# Antibody Fv variants against L-rhamnose mutarotase

The binder, an antibody Fv, covers a helical stretch of L-rhamnose mutarotase and the loops beside it, a surface that mixes charged and polar side chains with aromatic rings and prolines. All structures and outcomes here come from computational prediction, not from measurement.

Target: MQRMGMVIGVKPEMIAEYKRLHAAVWPEVLALISESNIRNYTIFLREPENLLFGYWEYHGSDFSADMAKIAASPKNQEWWSFTIPCQQPLESRKEGEWWAMMEETFHLD

Starting Fv: VH: QITLKESGPTLVKPTQTLTLTCTVSGFSLTDYIVNWIRQPPGKALEWLGVIFADGSTRYNAAFMSRLTITKDNSKNQVVLTMNNMDPVDTATYYCARDEITGFGFTIDYWGQGTLVTVSS VL: DIQMTQSPSSLSASVGDRVTITCKASQDIADLLAWYQQKPGKAPKLLIYDASNRFTGVPDRFSGSGYGTDFTFTISSLQPEDIATYFCQQHYGYPYTFGQGTKLEIK

A model of the two together, with the target as the first chain:
Amino acid sequence: MQRMGMVIGVKPEMIAEYKRLHAAVWPEVLALISESNIRNYTIFLREPENLLFGYWEYHGSDFSADMAKIAASPKNQEWWSFTIPCQQPLESRKEGEWWAMMEETFHLD
Amino acid sequence: QITLKESGPTLVKPTQTLTLTCTVSGFSLTDYIVNWIRQPPGKALEWLGVIFADGSTRYNAAFMSRLTITKDNSKNQVVLTMNNMDPVDTATYYCARDEITGFGFTIDYWGQGTLVTVSS
Amino acid sequence: DIQMTQSPSSLSASVGDRVTITCKASQDIADLLAWYQQKPGKAPKLLIYDASNRFTGVPDRFSGSGYGTDFTFTISSLQPEDIATYFCQQHYGYPYTFGQGTKLEIK
Repeated sequence: MQRMGMVIGVKPEMIAEYKRLHAAVWPEVLALISESNIRNYTIFLREPENLLFGYWEYHGSDFSADMAKIAASPKNQEWWSFTIPCQQPLESRKEGEWWAMMEETFHLD
Repeated sequence: QITLKESGPTLVKPTQTLTLTCTVSGFSLTDYIVNWIRQPPGKALEWLGVIFADGSTRYNAAFMSRLTITKDNSKNQVVLTMNNMDPVDTATYYCARDEITGFGFTIDYWGQGTLVTVSS
Repeated sequence: DIQMTQSPSSLSASVGDRVTITCKASQDIADLLAWYQQKPGKAPKLLIYDASNRFTGVPDRFSGSGYGTDFTFTISSLQPEDIATYFCQQHYGYPYTFGQGTKLEIK
């Protein structure tokens, strides 16, 4: 199991829409996330900095393959067509990232 | 080989309904997203709308009152219907496929386009 | 809607020249911008997506850069077969919107 933290900006004028979307995430998107070995997926919003912090626990054996399955799903891409316009990726994100991945610096069971 | 080809009438009278068919090959409409886009002479391209793999649609607000996009997956056809045509709707009409790239969509293949002239 | 302003509208250059075309968005679109090539009577072809990524099979002489609102497309050494119209498109959100295009000619 691997814990992953990630961060992205959110446009202030889109915060209400982002919350609306995530109050009722599409069942097909939820199923895809679970089938990709992701558990305890939580997104936090910090105003006034307008940052979204994601956390999840990956329980699979091939993260790249599981992420490729999510990215290749037409239903997930349709979902992203609503969420991406809300988001503002960080310039410091690495190549291939949308959410910028963060280093784990502390964990306590 | 991935292809998209637009077909339909090239001349339409004002107030008539335009119907264009996009016939696709080399990919399945159950897996890919198709856009309709037009270019009036001497002007920028205008996005009209999209049909997703599951058949749901999004339309440009400027056209949505008179625009319908449908498809038949088994016939590899996407159909644009545009009501109440006007001379300002004279344009080359394209269908174009979205490819999944990273976390979004990018149009990777276009049809050759068909010129539709609207005149009395 | 996001307005895309492309410049110049036309450009004349010699084989081997470096060519630069710019595109400006009316609001921040991150790096979700594509560049297309269209030759007369032919379908548009994708060259660059996500501002800087070359599409499969696109020669190394084509490149793009930018983030936010200001984007640049470059041909490092112009070839005779590069005569075409080039246009940008934002793919950040619907409606997709396009630059007016730049007609590139060889001197």

Numbering runs sequentially along each chain rather than by an antibody scheme. Binder residues are marked heavy or light, and unmarked residues are the target's. Each mutant is made from and compared with the parent, the best design so far.

1. Heavy Phe52 to Gln with heavy Phe103 to Tyr is predicted to destabilize the complex severely. In the parent, heavy Phe52 lies against Glu78, and heavy Phe103 against Trp80, Glu97 and Trp98. The mutant cannot be placed reliably on the target, so its contacts are unknown and neither mutation can be singled out.

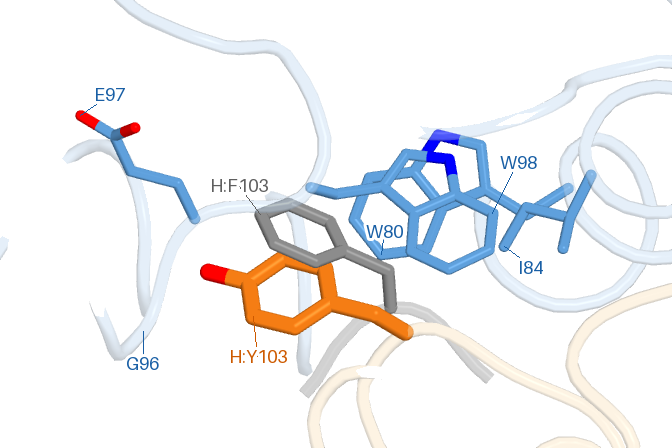
Heavy Phe103 to Tyr, with the old side chain gray, the new one orange, and target residues including Trp80, Glu97 and Trp98 blue. Each close-up shows one of several predicted models, with close polar atoms joined by dashes; some don't hold up in repeat predictions, and the text doesn't count them.

2. Heavy Asp54 to Ser with light Gly93 to Ser improves the modelled interface. Heavy Asp54, in CDR-H2, forms a salt bridge with Kav75's positive charge but sits near the like-charged Glu78; serine gives up the bridge and hydrogen-bonds to Glu78. In CDR-L3, light Ser93 rests on Pro85, which glycine only grazes. Relieved repulsion, added packing or both may account for the gain. This mutant becomes the parent.

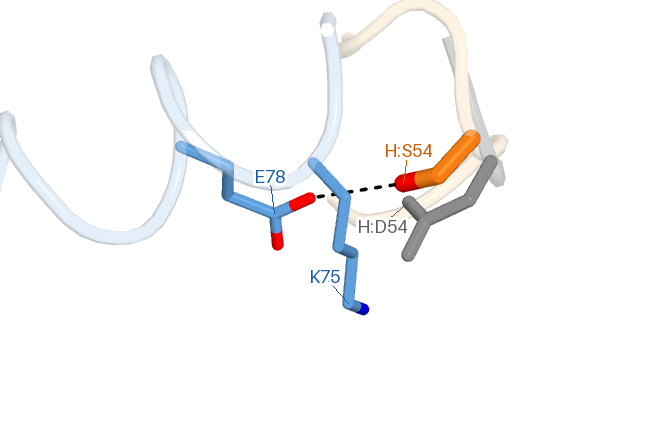
Heavy Asp54 to Ser beside target Lys75 and Glu78.

3. Heavy Ile100 to Phe is predicted to stabilize the complex. Isoleucine at this CDR-H3 position contacts Gln77, while phenylalanine also reaches Trp80. The larger ring probably buries more nonpolar surface against the tryptophan. The mutation is carried forward.

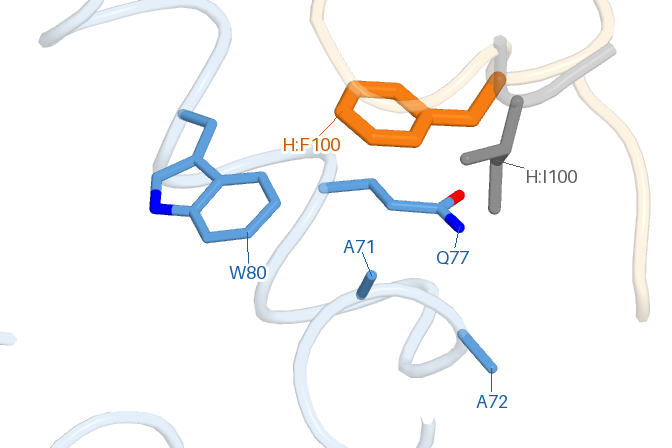
Heavy Ile100 to Phe with target Ala71, Ala72, Gln77 and Trp80.

4. Heavy Thr30 to Ile with light Tyr92 to His comes out behind in the prediction. Heavy position 30 only brushes Pro74 with either side chain. Light Tyr92, in CDR-L3, lies against Lys11, Ile84 and Pro85 and hydrogen-bonds to the backbone of Ile84, Pro85 and Gln87. Histidine keeps Pro85 packing and bonds to Lys11, but loses Ile84 and the backbone bonds, and light Gln27 loses its bond to Lys11. The light mutation seems the likelier cause, though it is not isolated.

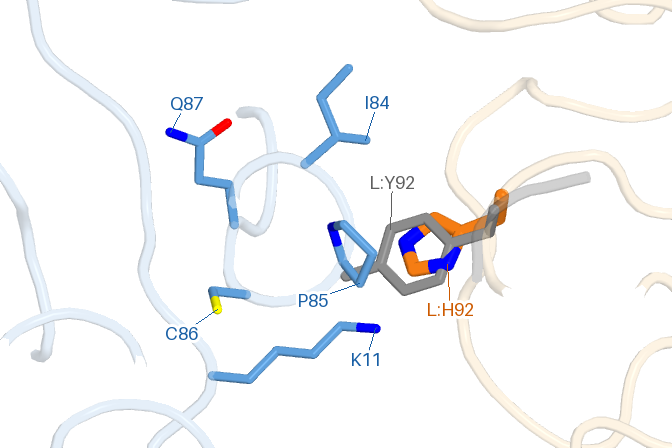
Light Tyr92 to His among target Lys11, Ile84, Pro85 and Gln87.

5. Heavy Phe100 to Leu with light Tyr92 to Met is expected to hurt. Leucine contacts Ala71 instead of Gln77 and Trp80. Methionine only skims the tyrosine's partners, and light Gln27 and light Asp28 both lose hydrogen bonds to Lys11. Removing either ring could explain the decline.

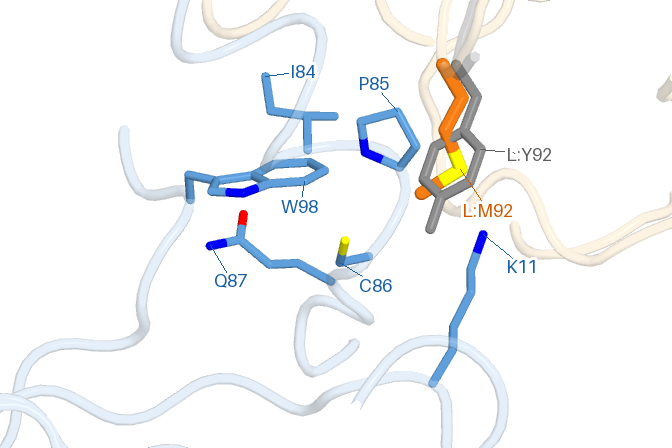
Light Tyr92 to Met near target Lys11, Ile84, Pro85 and Trp98.

6. With heavy Phe52 to Lys and heavy Arg58 to Val, the modelled interface deteriorates sharply. These CDR-H2 residues rest on Glu78 and Phe82, respectively, in the parent. Lysine might seem a natural partner for glutamate, but the prediction finds no dependable arrangement of the complex. Lost packing at either position is a possible cause.

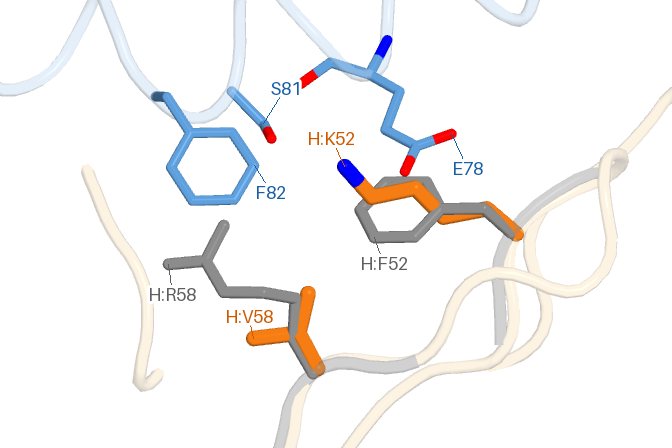
Heavy Phe52 to Lys and heavy Arg58 to Val, laid onto the parent's pose beside target Glu78, Ser81 and Phe82.

7. Light Tyr94 to Asn is predicted to destabilize the complex. This CDR-L3 tyrosine has only glancing contact with Ser81, and asparagine makes no consistent contact, while heavy Arg58 gains a hydrogen bond to Ser81. The contacts do not explain the decline.

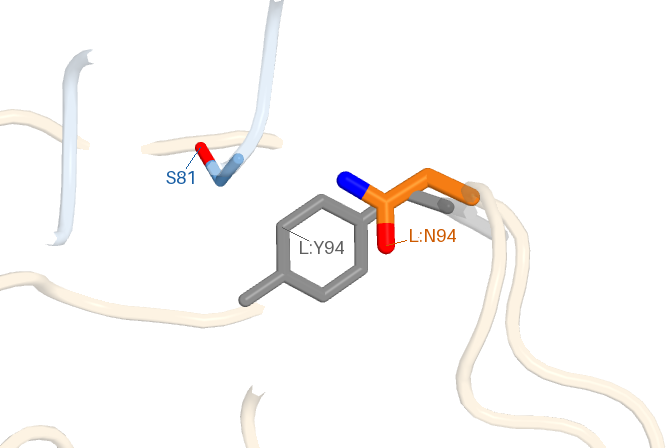
Light Tyr94 to Asn near target Ser81.

8. Heavy Phe103 to Met leaves the prediction essentially unchanged. The CDR-H3 ring lies along Gly96, Glu97 and Trp98, whereas methionine contacts Trp80, Ile84 and Trp98. A flexible hydrophobic chain apparently finds comparable packing nearby. The parent keeps phenylalanine.

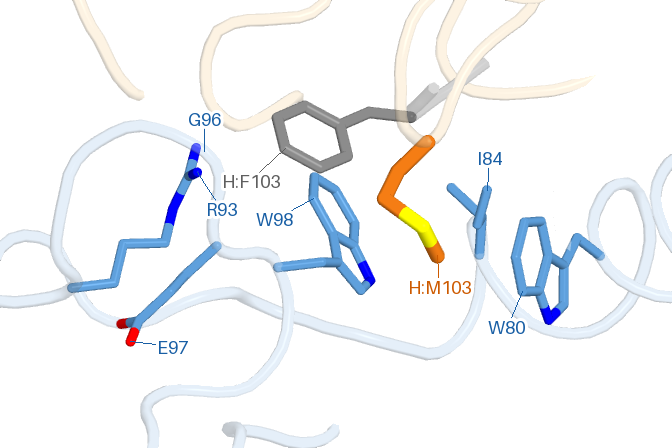
Heavy Phe103 to Met among target Trp80, Ile84, Gly96, Glu97 and Trp98.

9. Light Leu32 to Asp comes out far behind in the prediction. The CDR-L1 leucine sits against Trp98, which aspartate scarcely reaches. Light Tyr92 also loses its packing against Ile84, and light Gln27 its bond to Lys11. A carboxylate is costly to strip of water, and in this nonpolar spot it probably unsettles its neighbours too.

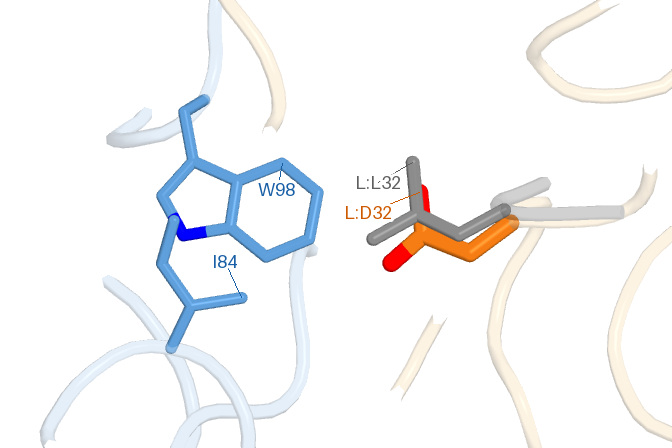
Light Leu32 to Asp beside target Ile84 and Trp98.

10. Light Tyr94 to Val is expected to hurt. As with asparagine, the faint Ser81 contact disappears and heavy Arg58 gains hydrogen bonding to that residue. Since a polar and a nonpolar replacement both fall behind, the ring may support the binder's own structure, something the target contacts cannot show.

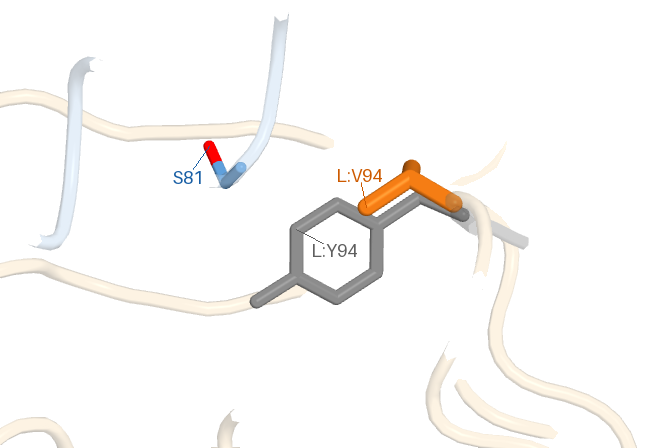
Light Tyr94 to Val near target Ser81.

11. Heavy Phe52 to Asp with heavy Ser56 to His is predicted to destabilize the complex greatly. Both parent residues engage Glu78, the ring by packing and the serine by a hydrogen bond. No trustworthy placement emerges for the mutant. Aspartate could repel Glu78 and histidine could crowd it, but both ideas are inferences.

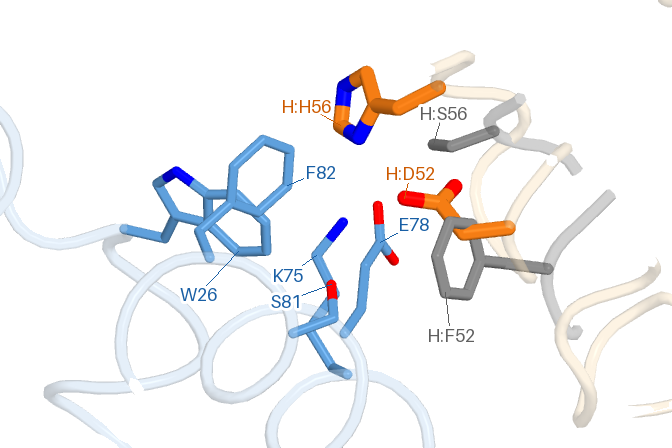
Heavy Phe52 to Asp and heavy Ser56 to His with target Lys75, Glu78, Ser81 and Phe82.

12. With heavy Ser54 to Leu and light Tyr92 to Trp, the modelled interface deteriorates badly. Leucine trades the Glu78 hydrogen bond for packing against Lys75. Tryptophan spreads onto Pro89 and Trp98 but gives up Ile84 and the backbone bonds, and light Gln27 loses its bond to Lys11. The lost Glu78 bond, an oversized ring or both may be responsible.

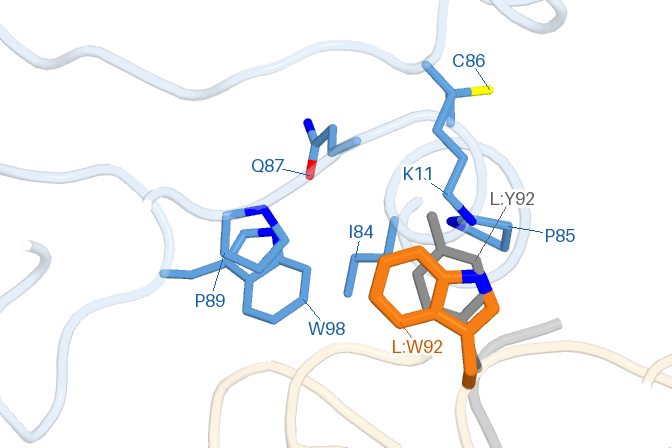
Light Tyr92 to Trp among target Lys11, Ile84, Pro85, Pro89 and Trp98.

13. Light Asp31 to Glu with light Tyr94 to Phe comes out ahead in the prediction. The longer CDR-L1 acid keeps the salt bridge to Arg93, and phenylalanine, like tyrosine, only grazes Ser81. Heavy Phe105 gains contact with Ser81, and light Tyr67, in the framework, exchanges a hydrogen bond to the Pro89 backbone for one to Arg93. The benefit may lie in these indirect adjustments and cannot be assigned to one mutation. Both pass into the parent.

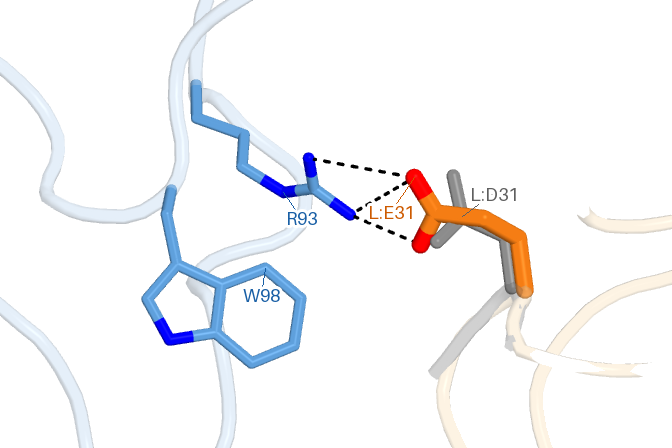
Light Asp31 to Glu with target Arg93 and Trp98.

14. Heavy Ser54 to Arg with heavy Arg58 to Tyr is expected to hurt severely. In the parent, these positions hydrogen-bond to Glu78 and lean on Phe82, respectively. The mutant's position on the target is uncertain, so contacts offer no explanation, although added bulk against the helix is one possibility.

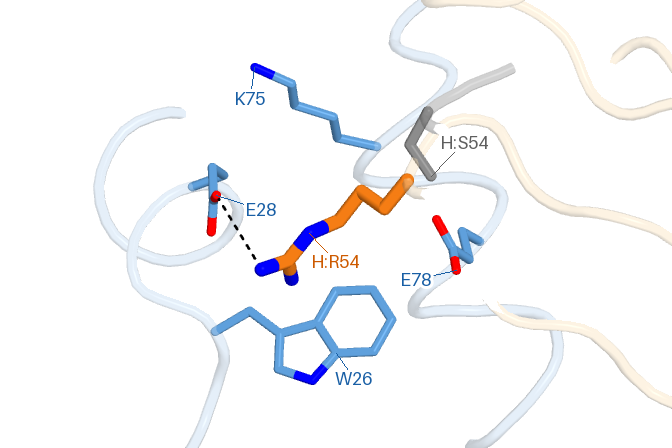
Heavy Ser54 to Arg near target Trp26, Glu28, Lys75 and Glu78.

15. Heavy Phe103 to Leu with heavy Phe105 to His falls far behind in the prediction. Leucine retains Trp98 but loses Gly96 and Glu97. Histidine stays against Gln77 and bonds to its backbone, but leaves Ser81, which heavy Phe52 now contacts. Light Tyr67 loses its bond to Arg93. Thinner CDR-H3 packing plausibly outweighs the new contacts, though each mutation's share is unknown.

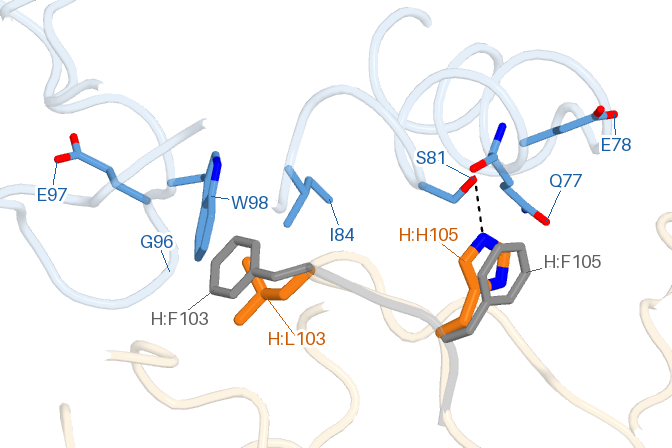
Heavy Phe103 to Leu and heavy Phe105 to His with target Gln77, Ser81, Gly96, Glu97 and Trp98.

16. Light Tyr92 to Phe comes out about level in the prediction. The hydrogen bonds to Lys11 and the backbone of Pro85 and Gln87 vanish, yet the ring still lies against Lys11, Ile84 and Pro85. It also picks up Trp98 as light Leu32 loses that contact. This suggests that the ring's fit matters more than its hydroxyl. The parent keeps tyrosine.

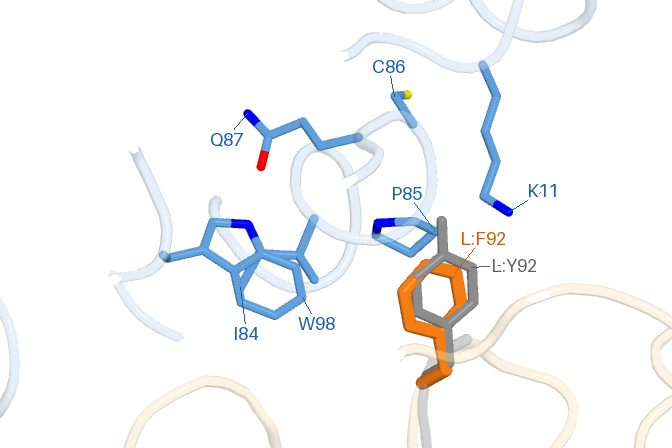
Light Tyr92 to Phe among target Lys11, Ile84, Pro85, Gln87 and Trp98.

The best design overall is mutant 13, which carries heavy Asp54 to Ser, heavy Ile100 to Phe, light Asp31 to Glu, light Gly93 to Ser and light Tyr94 to Phe. It comes out far ahead of the starting Fv in the prediction, with a confidently modelled interface.

Best design: VH: QITLKESGPTLVKPTQTLTLTCTVSGFSLTDYIVNWIRQPPGKALEWLGVIFASGSTRYNAAFMSRLTITKDNSKNQVVLTMNNMDPVDTATYYCARDEFTGFGFTIDYWGQGTLVTVSS VL: DIQMTQSPSSLSASVGDRVTITCKASQDIAELLAWYQQKPGKAPKLLIYDASNRFTGVPDRFSGSGYGTDFTFTISSLQPEDIATYFCQQHYSFPYTFGQGTKLEIK

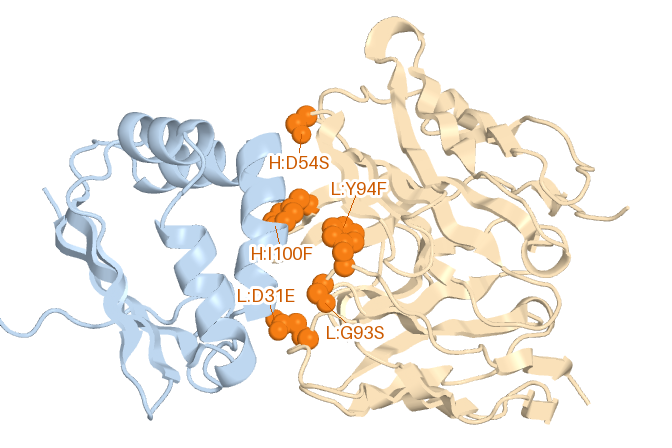
The whole complex, with the target pale blue, the binder pale orange and side chains that differ from the start as orange spheres.

On this target, the predictions favor hydrophobic packing around Trp80, Pro85 and Trp98. That means phenylalanine at heavy 100, phenylalanine or methionine at heavy 103, leucine at light 32, and tyrosine or phenylalanine at light 92. They also favor a ring at light 94, despite its slight contact with the target.

Other preferences rest on paired mutations and are less certain. Around Glu78, the predictions favor heavy Phe52 and small, neutral hydrogen-bonding side chains at heavy 54 and 56. The favored design also has heavy Arg58 on Phe82, heavy Phe105 on Gln77 and Ser81, light Ser93 on Pro85, and an acid at light 31 facing Arg93. The predictions argue against aspartate at light 32, small side chains at light 94, and combinations that remove the heavy 52 ring or add bulk at heavy 54.